The starting design is a 119-residue nanobody directed at a bacterial Dabb family protein, and it has no reliably predicted way of sitting on that target. All structures and binding effects described here, however plausible, are computed and have not been measured.

Target sequence: MLSHIVLFWLKPELTETEVQAFREGLEALKTIPTTRGVYIGTPAPTAPRPVIDTSYSIGITVLFDSIADHDAYQVHPAHQGFLKRFGNCWSKVLIYDFM

Starting nanobody: QVQLQESGGGLVQAGGSLRLSCAASGYGFSEYNMAWYRQAPGKEREFVAAIARSGTAMYADSVKGRFTISRDNAKNTVYLQMNSLKPEDTAVYYCAALIFTIRRLYFYWGQGTQVTVSS

In silico complex, binder last:
Amino acid sequence: MLSHIVLFWLKPELTETEVQAFREGLEALKTIPTTRGVYIGTPAPTAPRPVIDTSYSIGITVLFDSIADHDAYQVHPAHQGFLKRFGNCWSKVLIYDFM
Amino acid sequence: QVQLQESGGGLVQAGGSLRLSCAASGYGFSEYNMAWYRQAPGKEREFVAAIARSGTAMYADSVKGRFTISRDNAKNTVYLQMNSLKPEDTAVYYCAALIFTIRRLYFYWGQGTQVTVSS
């Protein structure tokens, strides 16, 4: 099981409509058949602690059965389409892959 | 930063084969996911095939079983072997490279090569 965690810092000049479109774009990644699970959210309202980084705008967790399934996801046309449409929406992105 | 140059297009009869090449200039080719897209007159550019850095390939349904994408990292080149060509495969074929940085995605396109399949 591979956990693929992506945290986006969206550009502050995005409108609420553009942010919603970005989120809907992430939701469409659920259609990619090589994923075991796709979960999308914003910083949770847990109690603040110094070790919790809440500075990101939106995050996505993608679960895969294998690295091969992850690689297929990465080059899938729906994923490439998301990147082409929304690739200018963030000022920063961080990815954590673990298994 | 990355320049892509396609070659190998041409005129071929239906049922024939062509092999497209895409030479990349610049550094870090082995770090890119690579793809082929095509555009027929009056239509939007559409996905054909992609290959990850690892060699994992993905194909559009319309070309599965007929086209094969491959890469040669020593030559900084990606290939598209096209077999059993049909008139509906007629299009300009574009090579694309995709690289992530911490701040943004870069998507690079080649200039295209024409493939014409006659009946």

Residues are numbered sequentially along each chain, not by an antibody scheme. Each mutant is built from and compared with the working design, the best so far.

The first mutant carries A50E in CDR2, and predicted affinity falls. A methyl group gives way to a longer, charged side chain, but neither version is placed firmly enough for contacts to explain the loss.

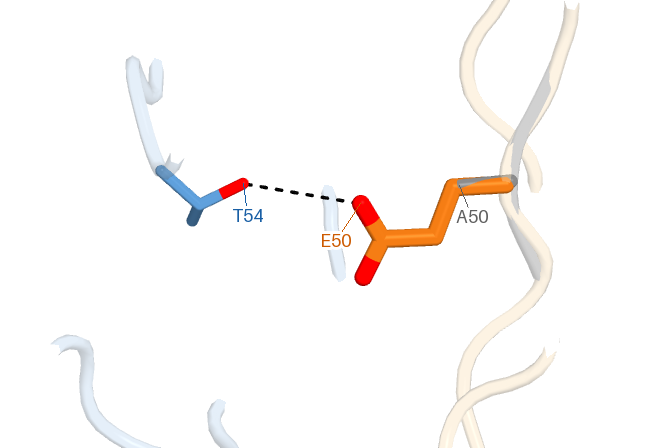
A50E near target Thr54, with the old binder laid onto the new pose, the old side chain gray, the new one orange and the target residue blue. Each close-up shows one of several predicted models, with close polar atoms joined by dashes; only those that persist from model to model count as bonds in the text.

T56H, also in CDR2, is computed to be unfavorable. The nanobody's position is as uncertain with the imidazole ring as with threonine, so no particular interaction can be blamed.

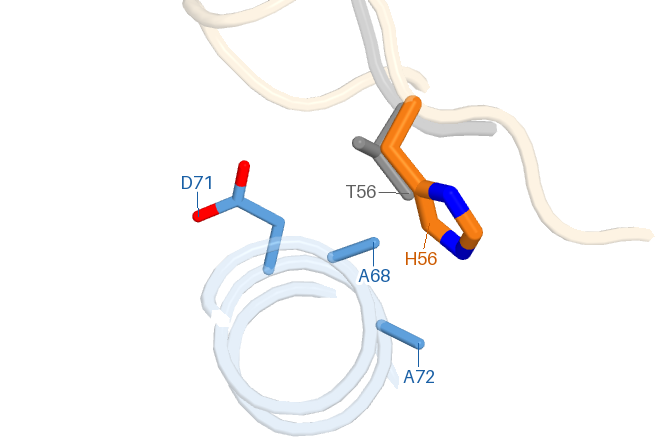
T56H with target Ala68, Asp71 and Ala72.

With T56L at the same position, the predicted effect is negative. A purely hydrophobic side chain also leaves the binding mode unresolved, and the binder keeps Thr56.

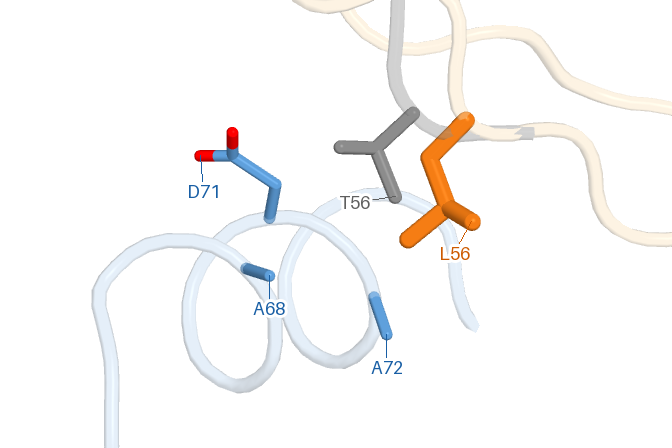
T56L with target Ala68, Asp71 and Ala72.

In CDR1, N33H is predicted to destabilize the complex. Histidine is polar like asparagine but bulkier, though without a dependable structure the cause remains open. The starting sequence is still the working design.

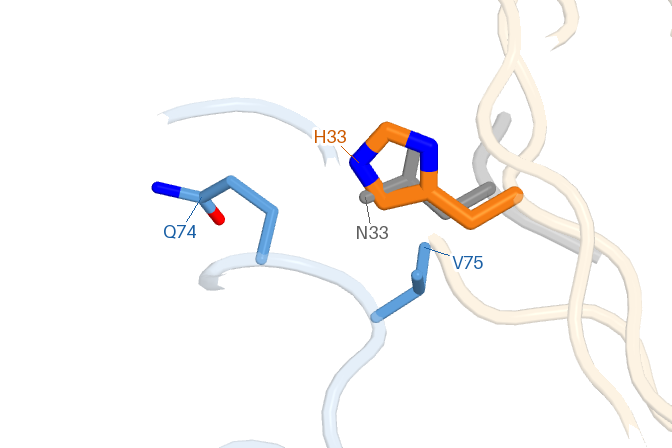
N33H beside target Gln74 and Val75.

L98F changes the base of CDR3, and predicted affinity rises. The nanobody now takes up a defined position, with its Phe98 against Val75 and Gln80 on a helical part of the target. The broad, rigid ring may fit this surface better than leucine and help seat the loop. L98F is carried forward.

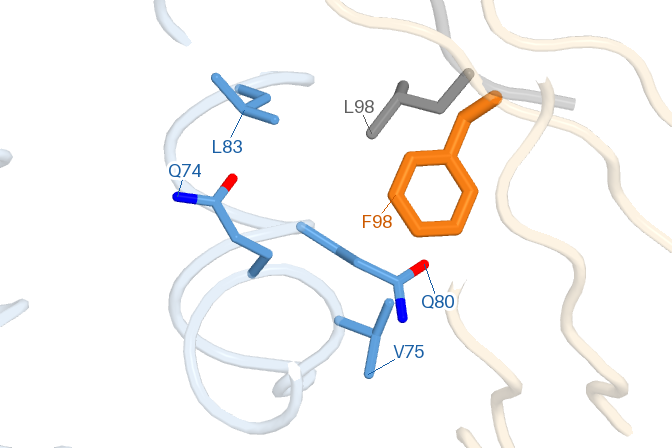
L98F among target Gln74, Val75, Gln80 and Leu83.

With F107Q, toward the other end of CDR3, the modelled interface deteriorates. Binder Phe107 rests against target Lys84, whereas the glutamine mutant can no longer be placed with confidence. A neutral amide apparently offers too little to replace the ring's contact with the lysine, and the change is dropped.

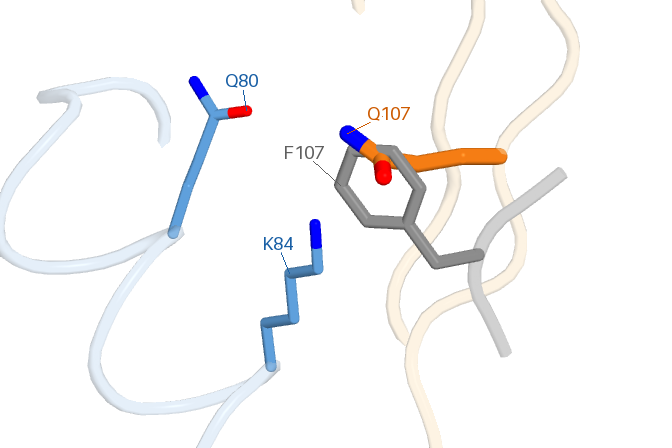
F107Q with target Gln80 and Lys84.

R104K in CDR3 leaves predicted affinity about level. Arginine and lysine both only graze the target loop residues Gly87, Asn88 and Trp90, so exchanging one positive side chain for another probably disturbs little. The binder retains Arg104.

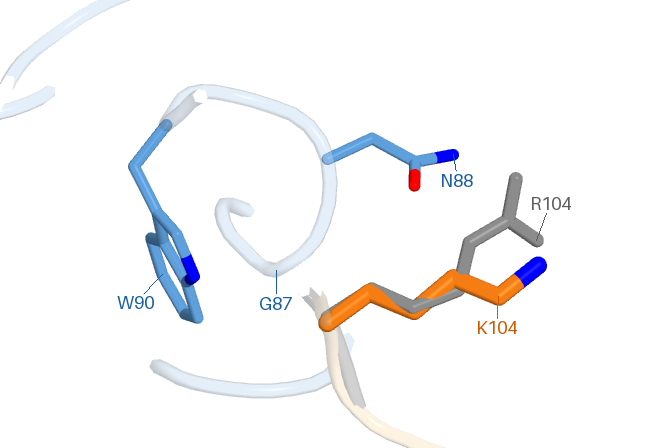
R104K near target Gly87, Asn88 and Trp90.

One residue along, L105Y is predicted to stabilize the complex. Tyrosine keeps leucine's contacts with target Leu83 and Lys84, and also meets target Gly87, with which it forms a hydrogen bond between backbones. Elsewhere, binder Ile102 gains contact with target Lys92. Since the new bond does not use the tyrosine hydroxyl, the benefit may come from the larger ring settling CDR3 more closely on the target. L105Y joins the working design.

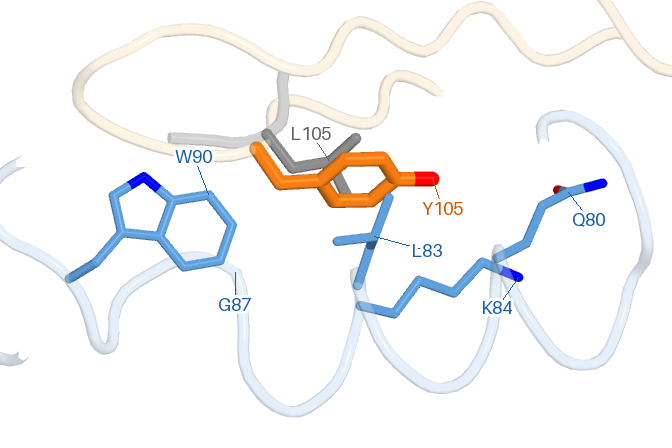
L105Y with target Gln80, Leu83, Lys84, Gly87 and Trp90.

I102V in CDR3 is computed to be roughly neutral. The shorter side chain loses contact with target Lys92, but the residue's main chain still forms hydrogen bonds to target Trp90 and the backbone of target Val93. Those bonds seem to matter more than the missing carbon. Ile102 stays in the binder.

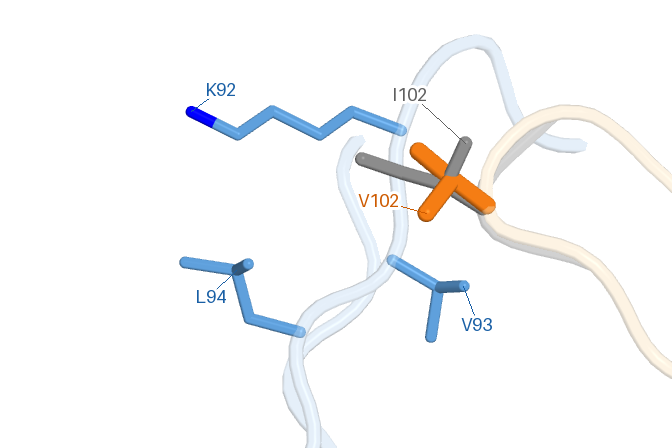
I102V alongside target Lys92, Val93 and Leu94.

With A35H, at the end of CDR1, predicted affinity falls sharply. Binder Ala35 makes only glancing contact with target Gln80, yet histidine here costs the nanobody its defined placement. There is probably too little room for a ring, a reminder that light contact need not mean free space. Alanine is kept.

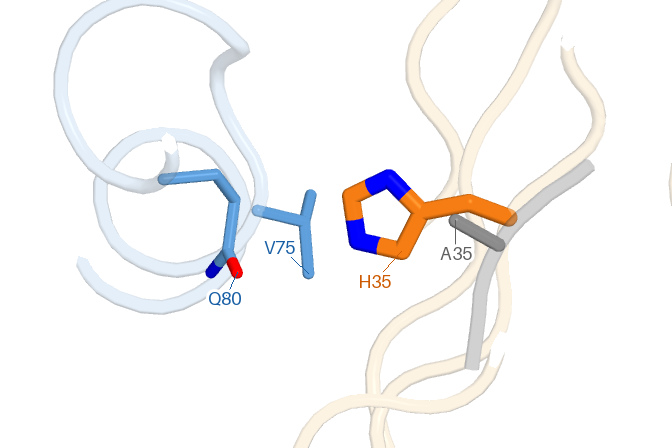
A35H near target Val75 and Gln80.

Back in CDR3, F100V has a positive predicted effect. Binder Phe100 touches target Leu83, Trp90, Val93 and Ile95, while valine in this mutant reaches only Leu83. However, Tyr37 of the nanobody framework now packs against target Gln80. The smaller residue may let the rest of the binding face sit better, outweighing the local losses. F100V is carried forward.

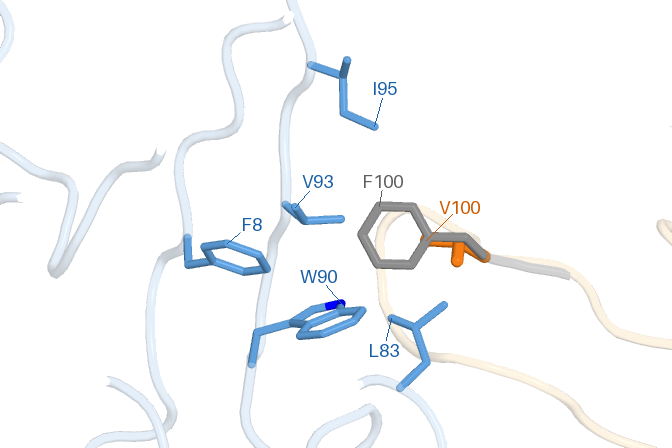
F100V among target Phe8, Leu83, Trp90, Val93 and Ile95.

I102V, repeated on this new background, makes no appreciable difference to predicted affinity. This time valine holds the contact with target Lys92 and the backbone pairing with Val93, but loses the hydrogen bond to Trp90. That bond therefore looks dispensable too. The working design is unchanged.

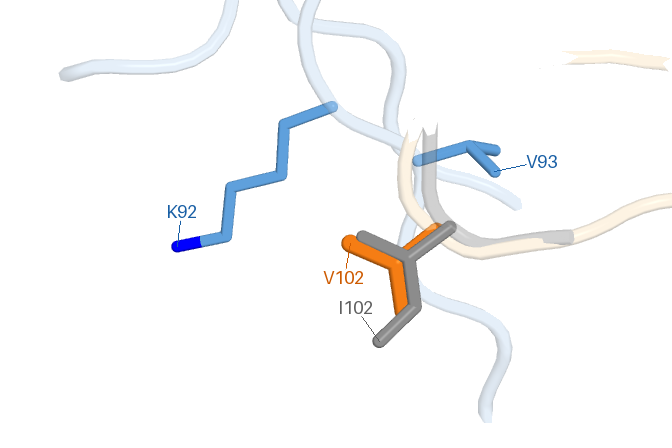
I102V with target Lys92 and Val93.

For I102T, the predicted effect is also close to nil. Threonine, shaped like valine but polar, gives up both the packing against target Lys92 and the bond to Trp90, leaving the backbone hydrogen bond with Val93 in the target strand. Isoleucine, valine and threonine are all beta-branched and suit an extended backbone, which may be why each preserves that pairing. Isoleucine remains.

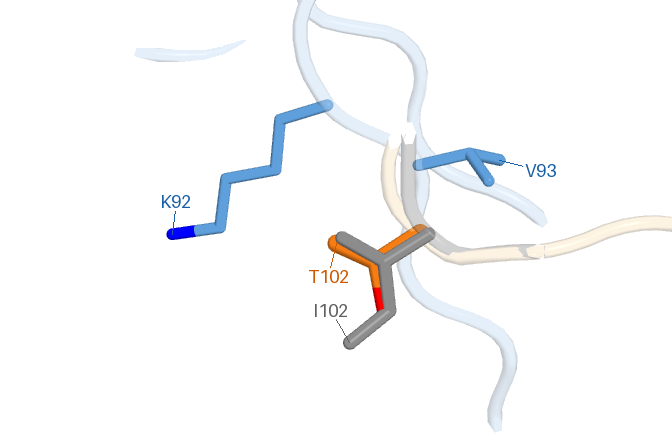
I102T with target Lys92 and Val93.

F107D in CDR3 is computed to be favorable. Aspartate lies against target Lys84 as phenylalanine does and adds a salt bridge to it, while binder Tyr37 loses its hydrogen bond to the same lysine. Glutamine's poorer showing here suggests that the gain comes from negative charge rather than polarity alone, although that mutant has an earlier background. F107D enters the working design.

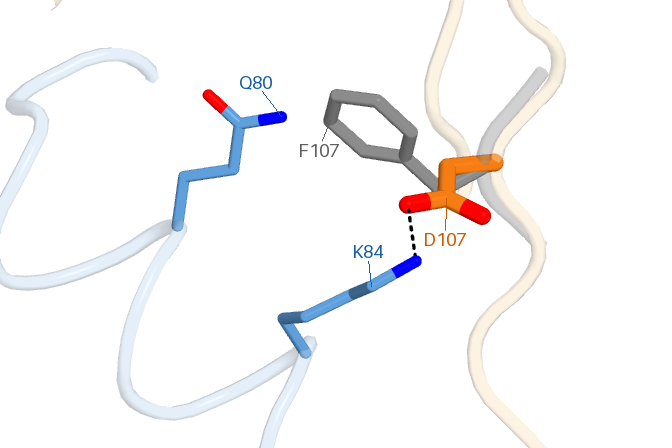
F107D with target Gln80 and Lys84.

With A50W in CDR2, the modelled interface deteriorates markedly. Tryptophan contacts target Val75, as alanine does, but its surroundings rearrange. Binder Phe47 shifts from target Pro77 to Val75, binder Asn33 loses its contact with that valine, and binder Ser54 loses its hydrogen bond to target Asp71. The bulky indole appears to displace its neighbors from a close fit, and the binder keeps Ala50.

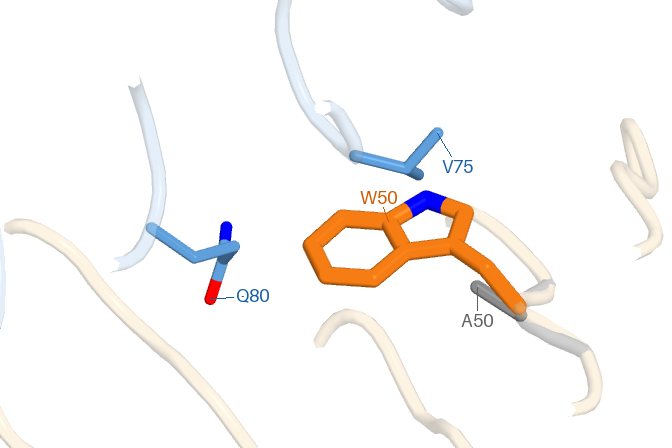
A50W near target Val75 and Gln80, with the old binder laid onto the new pose.

T56R leaves the predicted stability of the complex much as it is. Arginine maintains threonine's contacts with target Asp71 and Ala72 and adds a hydrogen bond to the backbone of target Ala68. The cost of ordering and desolvating a long, charged side chain may cancel that gain. The change is not adopted.

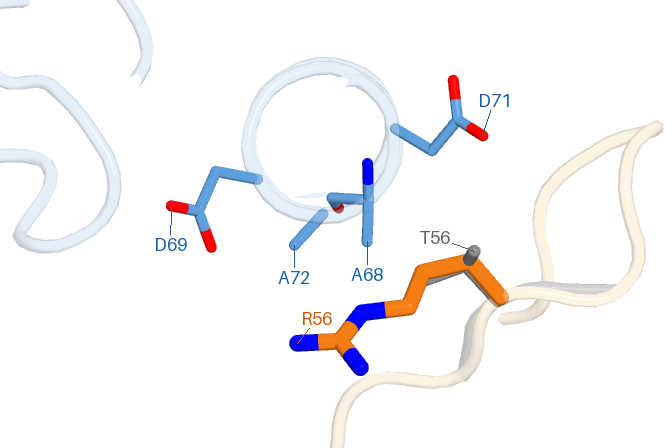
T56R with target Ala68, Asp69, Asp71 and Ala72.

The best design overall is L98F+F100V+L105Y+F107D, with every retained change in CDR3. Its predicted affinity is far above that of the start, and its interface is modelled with confidence.

Final sequence: QVQLQESGGGLVQAGGSLRLSCAASGYGFSEYNMAWYRQAPGKEREFVAAIARSGTAMYADSVKGRFTISRDNAKNTVYLQMNSLKPEDTAVYYCAAFIVTIRRYYDYWGQGTQVTVSS

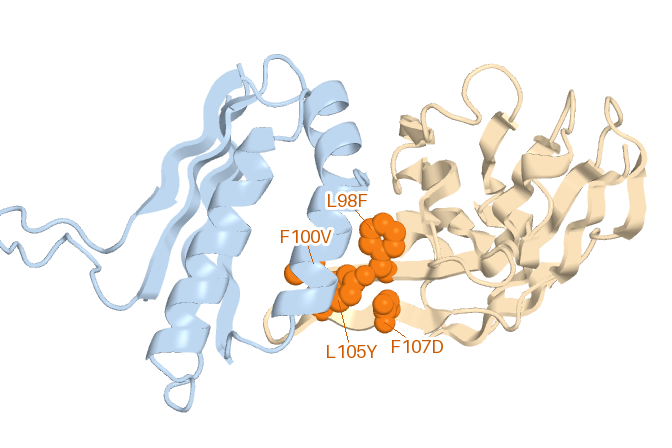
The whole final complex, with the target pale blue, the binder pale orange and the side chains that differ from the start as orange spheres.

The predictions favor a binder whose CDR3 spans the target's helical surface from Gln80 to Lys84, the following loop and the strand at Val93. They prefer aromatic residues over leucine at binder positions 98 and 105, with Phe98 against target Gln80 and Tyr105 across target Leu83, Lys84 and Gly87. Binder position 100 does better with a compact valine, which touches target Leu83 and Trp90 in the final model, and position 107 with an aspartate that pairs with target Lys84. Binder Ile102 and Arg103 supply main-chain hydrogen bonds, both to target Trp90 and Ile102 also to Val93. There is latitude in this stretch, as valine or threonine serves about equally at 102, and lysine at 104.

Outside CDR3, the modelled interface rests on binder Asn33 and Ala50 against target Val75, and on framework Tyr37 and Phe47 against target Gln80 and Pro77, respectively. CDR2 residues Ser54, Thr56 and Met58 together cover target Asp71, Ala72 and His76. The predictions favor keeping alanine at binder positions 35 and 50, where large rings bring the steepest losses. They also argue against glutamine at 107 and, on the less certain evidence of the unsettled starting design, against glutamate at 50, histidine at 33, and histidine or leucine at 56.